The binder covers a mostly helical surface, a hydrophobic patch edged with charged side chains, on a DUF5681 domain-containing protein from Chloroflexota. The target sequence may represent one domain of that protein. All structures and binding effects here are model predictions, not experimental findings.

Target: MSKKKEKPDDEARQRASTLAALLKEKPKRGRPSRNVSRQNVYVALAKSQKKQMKQLAGLLADQISRADISDLAISVLSARLEALRRAVADRNREMPEGITDLESLYLLWDLPLPTSDEQEPNWTSIRVSPQQVIELGRAHGTLNAVFGANRSQTFSLALSLLEQLIEDHPLIQQYATVEDLRKHIIALHG

Starting 63-residue minibinder: SREEIIERIERLLEEYSGKSDLIALFLEDMISELKGVAKIDPEVRERVEKRMERVLDRIEARQ

This is the structural model for those sequences.
Amino acid sequence: MSKKKEKPDDEARQRASTLAALLKEKPKRGRPSRNVSRQNVYVALAKSQKKQMKQLAGLLADQISRADISDLAISVLSARLEALRRAVADRNREMPEGITDLESLYLLWDLPLPTSDEQEPNWTSIRVSPQQVIELGRAHGTLNAVFGANRSQTFSLALSLLEQLIEDHPLIQQYATVEDLRKHIIALHG
Amino acid sequence: SREEIIERIERLLEEYSGKSDLIALFLEDMISELKGVAKIDPEVRERVEKRMERVLDRIEARQ
Repeated sequence: MSKKKEKPDDEARQRASTLAALLKEKPKRGRPSRNVSRQNVYVALAKSQKKQMKQLAGLLADQISRADISDLAISVLSARLEALRRAVADRNREMPEGITDLESLYLLWDLPLPTSDEQEPNWTSIRVSPQQVIELGRAHGTLNAVFGANRSQTFSLALSLLEQLIEDHPLIQQYATVEDLRKHIIALHG
Repeated sequence: SREEIIERIERLLEEYSGKSDLIALFLEDMISELKGVAKIDPEVRERVEKRMERVLDRIEARQ
């Protein structure tokens, strides 16, 4: 049941404990485990993005699958969106109304702008854990409302953020589990 | 030190406030991230400064 998680868009003063709760998977399920069934989520992915996911899984420990990459990417995007909201809220400011194009977010986060792929993207089924389905839906809703982004663009942004995180922190490649990696993500971002 | 970097970014934020919403948002986001980092060693400091320069250049180049 997805209602157990602290909402990632809660105020910044509780962000660290909210992220810790999400990564620890509070005992509402007893001990967190990987036996919860993943769901199919359909996104349009270019061939280069499918290759990117495979390459990212290969850079991490051998026990990290393509499905784990989807979950990790969504977790990073959720954390980055919440961090952005916290940054503005901590200064008693509102989110600027004039930033309405998705490229601005790529620039803000120092991400490579999306490149054209000569091949048309194909609808792809990704396997996503129930918690991350909720987080993806929330991120998509936010990015759609602000930038008109669809779910596929939302996931593409998540992949870019995960790639950046791995490149910025090569020691992440030493973590054997998604849980340990998420703990490290919290330590890097707060 | 963390306080020195944040102070410098705060000054940039004051300079860009009212001039560029995107740069202001970026600087606010960076200050928040720096406050949450456990320790700022020389490698982290260099990475922060490089990213700040690169992002400002990219945003200004786009106008």

Residues numbered up to 63 below are the binder's, and all higher numbers are the target's. Initially, binder helix 2 lies across L84, M95 and L108 and forms salt bridges with R80 and R93, while arginines on helix 3 pair with D110 and D168. The starting binder is the first working design.

## Candidate 1

E28->Y + V44->S changes a glutamate that pairs with R93 and lies against R91, and a valine with no lasting target contact. Following these mutations, the complex shows improved predicted binding. The pose shifts: Y28 rests against A87 and R91, S44 meets H169, and F26 reaches L105 and W109. The added hydrophobic contact may outweigh the lost salt bridges from E28 and E10. Both mutations enter the working design.

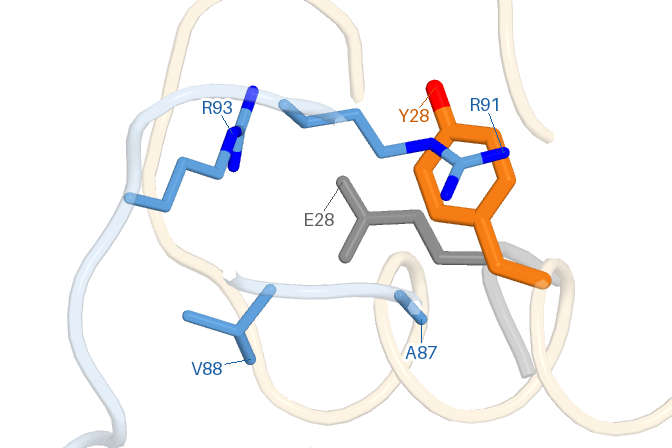
E28->Y beside A87, V88, R91 and R93, with the old side chain gray, the new one orange and target residues blue. Only one of the repeated predictions is pictured each time, with dashes for its possible hydrogen bonds; some don't hold up in repeat predictions, and the text doesn't count them.

## Candidate 2

L25->N + I40->Y replaces a helix 2 leucine touching L84 and M95 and a loop isoleucine touching L188. The pair is likely a setback for predicted binding. N25 sits by L84 and A87, and Y40 hydrogen-bonds to H169 and H184, but neighboring contacts with P170 and L171 disappear. The asparagine may give up hydrophobic contact without finding a polar partner.

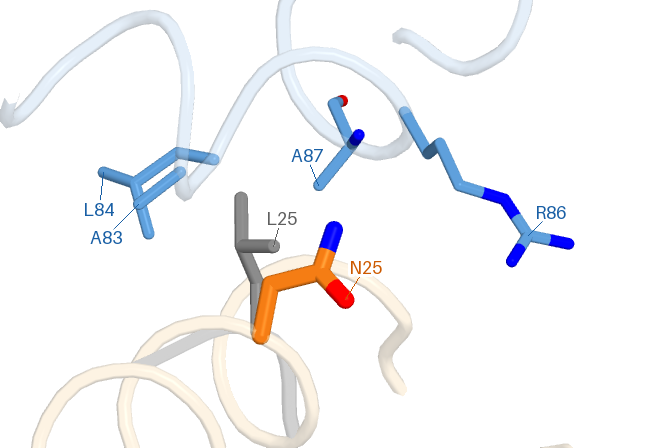
L25->N near A83, L84, R86 and A87, with the old binder laid onto the new pose.

## Candidate 3

L25->N + D29->Y changes the same leucine and an aspartate that pairs with R80, touches L84 and hydrogen-bonds to W109. Modeling suggests that the binder retains its affinity. N25 now hydrogen-bonds to R93 and the E94 backbone, while Y29 keeps the W109 bond and lies against A83 and L84. These gains may offset losing the R80 salt bridges from positions 29 and 33. Neither mutation is kept.

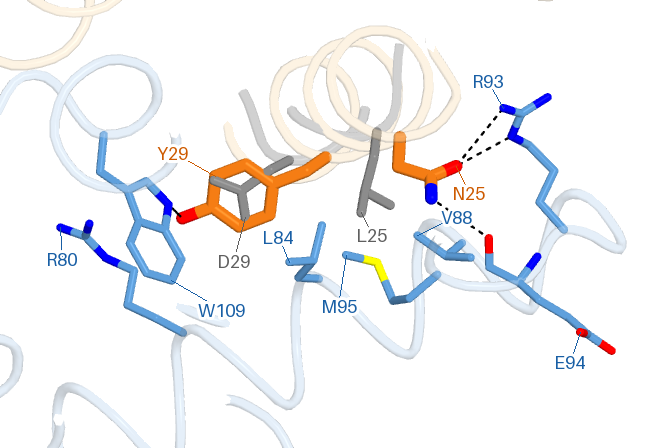
D29->Y + L25->N among R80, L84, V88, R93, E94, M95 and W109.

## Candidate 4

V48->A + R54->E alters helix 3, where the valine contacts D168 and the arginine pairs with D110. Relative to the working design, this is predicted to be highly detrimental to binding. The binder cannot be placed reliably, so its new contacts are unknown. A glutamate facing D110 would plausibly turn attraction into repulsion.

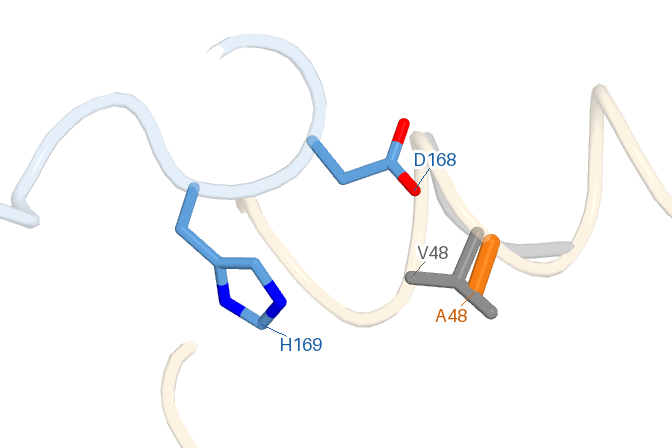
V48->A near D168 and H169, with the variant laid onto the earlier design's pose.

## Candidate 5

In E43->W + R51->H, the glutamate touches P170, and the arginine pairs with D168 while contacting D110 and Q164. This variant's predicted binding is much weaker than the working design's. W43 still touches P170, and H51 hydrogen-bonds to both aspartates. A shorter, mostly neutral histidine may be a poor substitute for a positive charge between them.

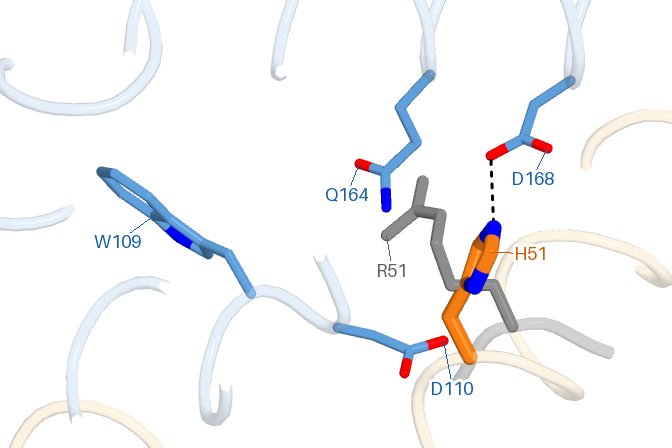
R51->H with W109, D110, Q164 and D168.

## Candidate 6

D21->E + R54->Q lengthens a helix 2 aspartate that only grazes R93 and neutralizes the arginine paired with D110. When evaluated, the pair severely hurts predicted binding. No dependable pose emerges. Position 54 is again a suspect, hinting that avoiding repulsion is not enough and the positive charge itself matters.

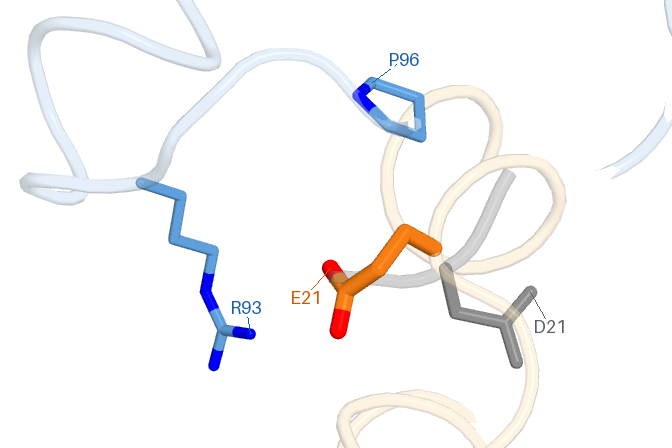
D21->E near R93 and P96.

## Candidate 7

E33->D + R54->D shortens a helix 2 glutamate that pairs with R80 and touches H189, and reverses the charge facing D110. Following these mutations, the complex shows greatly impaired predicted binding. D33 hardly reaches R80, and D54 sits near the like-charged D110. R51 picks up a salt bridge with D110, apparently too little to compensate.

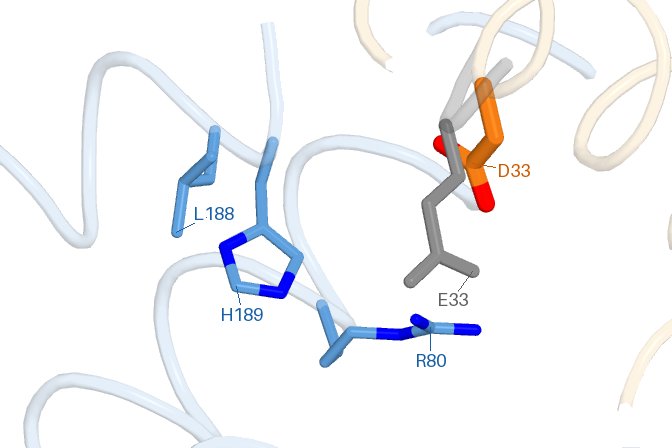
E33->D near R80, L188 and H189.

## Candidate 8

D29->N + I59->G removes the charge from the aspartate engaging R80, L84 and W109, and deletes a helix 3 side chain resting on L108. This is likely a major setback for predicted binding. N29 keeps only L84, and G59 makes no stable contact. Unlike the tyrosine in candidate 3, asparagine offers nothing in exchange for the salt bridge, and glycine may also loosen the helix.

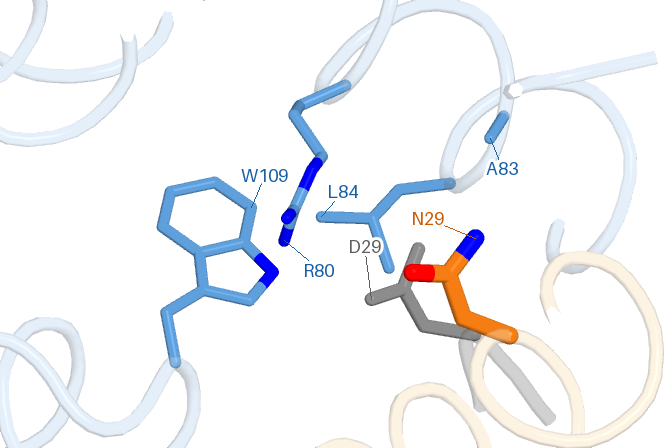
D29->N beside R80, A83, L84 and W109.

## Candidate 9

E33->D + R58->M shortens the glutamate paired with R80 and replaces a helix 3 arginine that bonds to D110 and the L107 backbone. Modeling suggests that the binder loses affinity. D33 keeps its salt bridge this time, and M58 lies against L107 and L108, but hydrophobic contact probably does not replace the arginine's polar bonds. The decline is milder than in candidate 7, which shares E33->D, suggesting that position 54 contributes there.

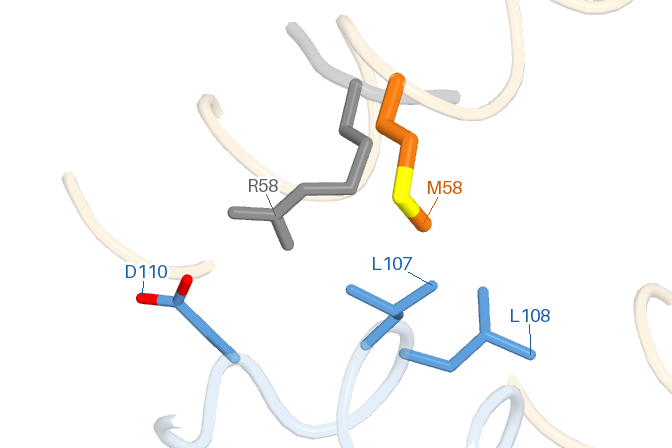
R58->M with L107, L108 and D110.

## Candidate 10

S44->D + R47->E changes a serine touching H169 and a helix 3 arginine that hydrogen-bonds to the E167 backbone and contacts D168 and P170. Against the working design, it is predicted to be very detrimental to binding. D44 touches H169 and L171, while E47 retains only D168. Adding negative charge beside the acidic E167 and D168 is the likely problem.

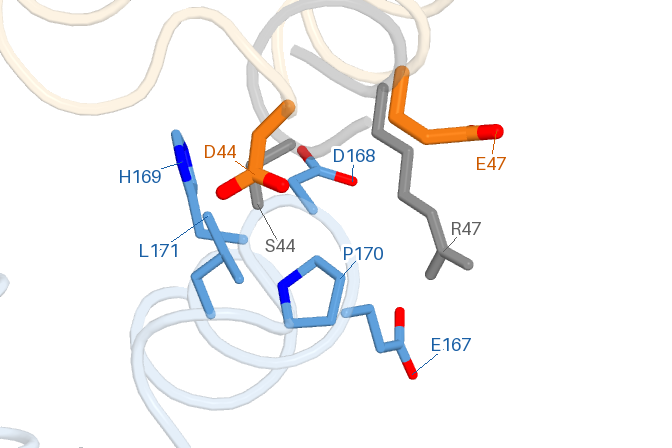
S44->D + R47->E along E167, D168, H169, P170 and L171.

## Candidate 11

L25->N + S32->D changes the leucine on L84 and M95 and a helix 2 serine that only brushes A83, L188 and H189. This variant's predicted binding is stronger than the working design's. N25 touches V88 and M95 and hydrogen-bonds to R93 and the E94 backbone. D32 contacts A87 and pairs with R91, despite the nearby D90. As in candidate 3, N25 finds polar partners, but here the R80 salt bridges survive and R91 adds another, which may explain the gain. Both mutations join the working design.

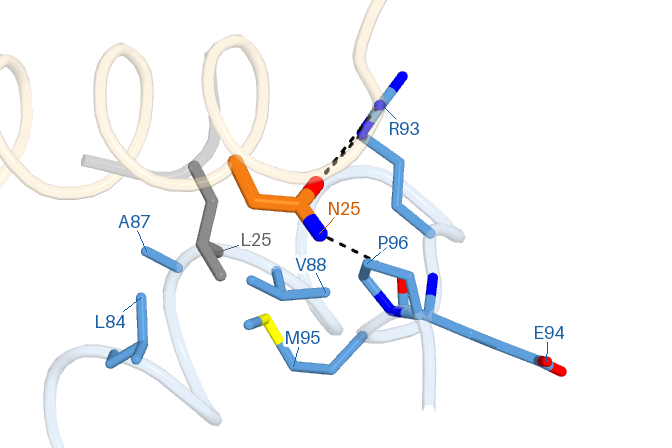
L25->N among L84, A87, V88, R93, E94, M95 and P96.

## Candidate 12

N25->D + R58->Q changes the asparagine bonded to R93 and E94 and the arginine holding L107 and D110. On evaluation, the pair badly hurts predicted binding. Neither new residue keeps a persistent target contact. Aspartate cannot donate a hydrogen bond as asparagine can, and glutamine cannot form a salt bridge, so both helices may lose an anchor.

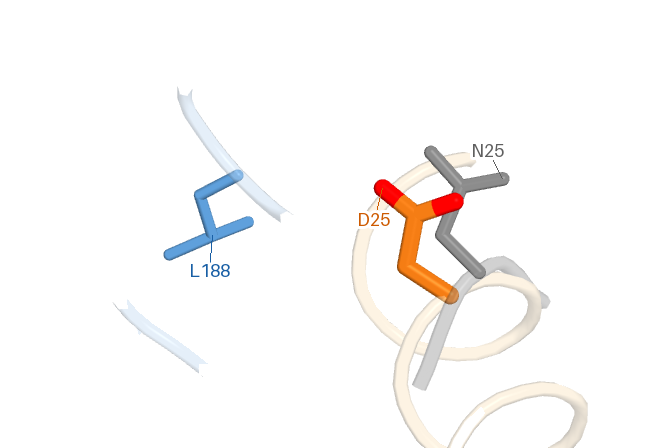
N25->D with L188 drawn and the old binder laid onto the new pose.

## Candidate 13

I40->M + V55->T replaces a loop residue in glancing contact with H169 and L188, and a helix 3 valine lying against L108 and D110. Following these mutations, the complex shows sharply impaired predicted binding. The pose is too uncertain to interpret. Threonine's hydroxyl may be unwelcome beside L108, though the methionine could also contribute.

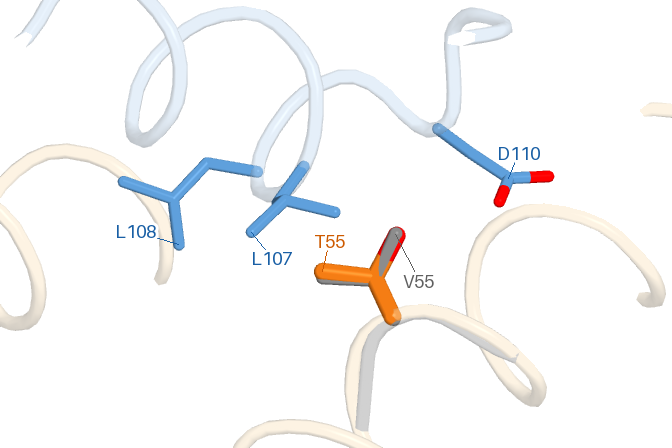
V55->T near L107, L108 and D110, with the variant laid onto the earlier design's pose.

## Candidate 14

Y28->V + D32->H changes the tyrosine lying along R91 and R93 and the aspartate paired with R91. It is likely a large setback for predicted binding. The pose shifts, V28 touches only A87, H32 just skims R86 and L188, and N25 loses its hydrogen bonds. The old pair may hold helix 2 where N25 can reach its partners.

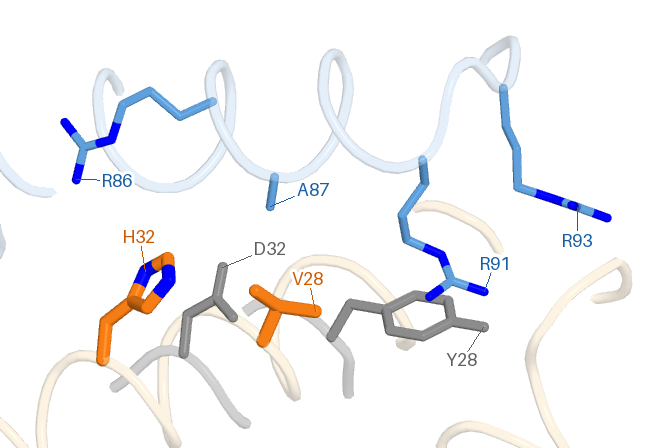
D32->H + Y28->V near R86, A87, R91 and R93.

## Candidate 15

L22->E + F26->Y alters helix 2, where both residues touch L108 and F147, and F26 also meets L84, L105 and W109. Modeling suggests that the binder loses much of its affinity. No trustworthy placement results. Burying a charge and a hydroxyl in this hydrophobic patch is probably costly, though their effects cannot be separated.

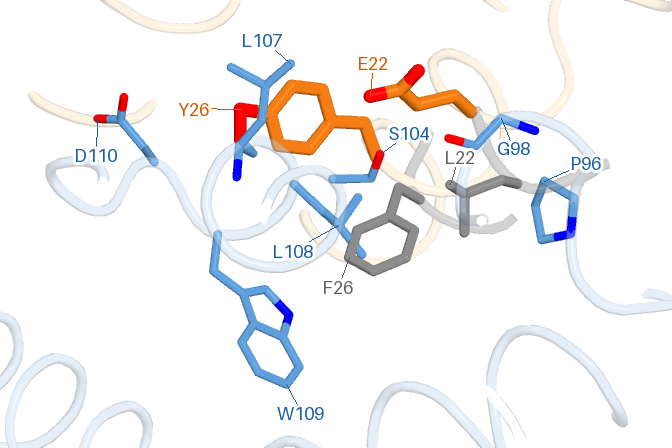
F26->Y + L22->E near P96, G98, S104, L107, L108, W109 and D110.

## Candidate 16

S17->W + A24->W enlarges small residues on helices 1 and 2, both at the fringe of contact with R93. Relative to the working design, this is predicted to be strongly detrimental to binding. The pose is unresolved, so contacts offer no explanation, although the bulky rings might crowd the interface or disturb the binder's fold.

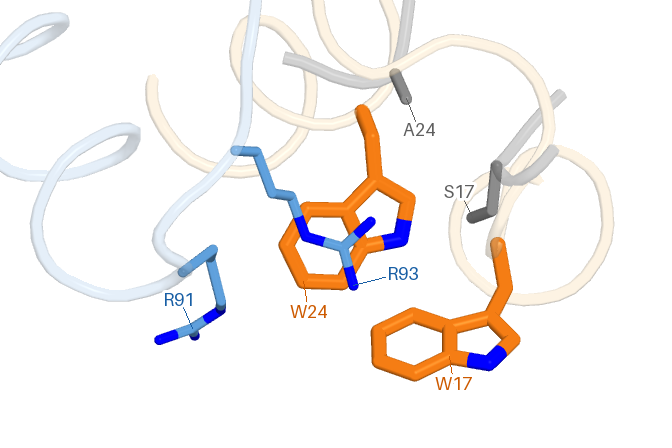
A24->W + S17->W near R91 and R93.

## What the predictions favor

The best design is candidate 11, carrying L25->N + E28->Y + S32->D + V44->S. Its interface is modeled with confidence, and it is predicted to bind better than the start.

Final sequence: SREEIIERIERLLEEYSGKSDLIANFLYDMIDELKGVAKIDPESRERVEKRMERVLDRIEARQ

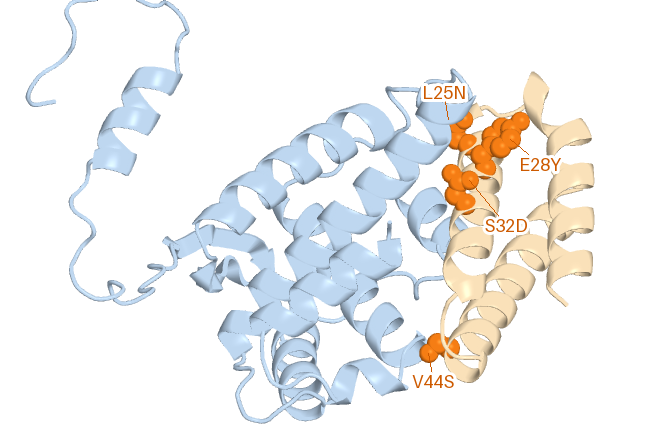
The final complex, with the target pale blue, the binder pale orange and side chains that differ from the start as orange spheres.

Every candidate changes two positions, so individual preferences are inferences. The predictions favor a hydrophobic center, with L22, F26, V55 and I59 gathered around the target's L108. Along helix 2, they favor acids at 29 and 33 for R80 and at 32 for R91, plus an aromatic ring at 28 along R91 and R93. Asparagine suits position 25 when it can bond to R93 and E94 and the neighboring salt bridges hold. Along helix 3, they favor arginines at 47, 51, 54 and 58 facing the acidic edge formed by D110, E167 and D168, with a small neutral residue at 44.

They disfavor removing or reversing those positive charges, putting polar groups into the hydrophobic center, placing glycine at 59, and adding tryptophans at 17 and 24 together.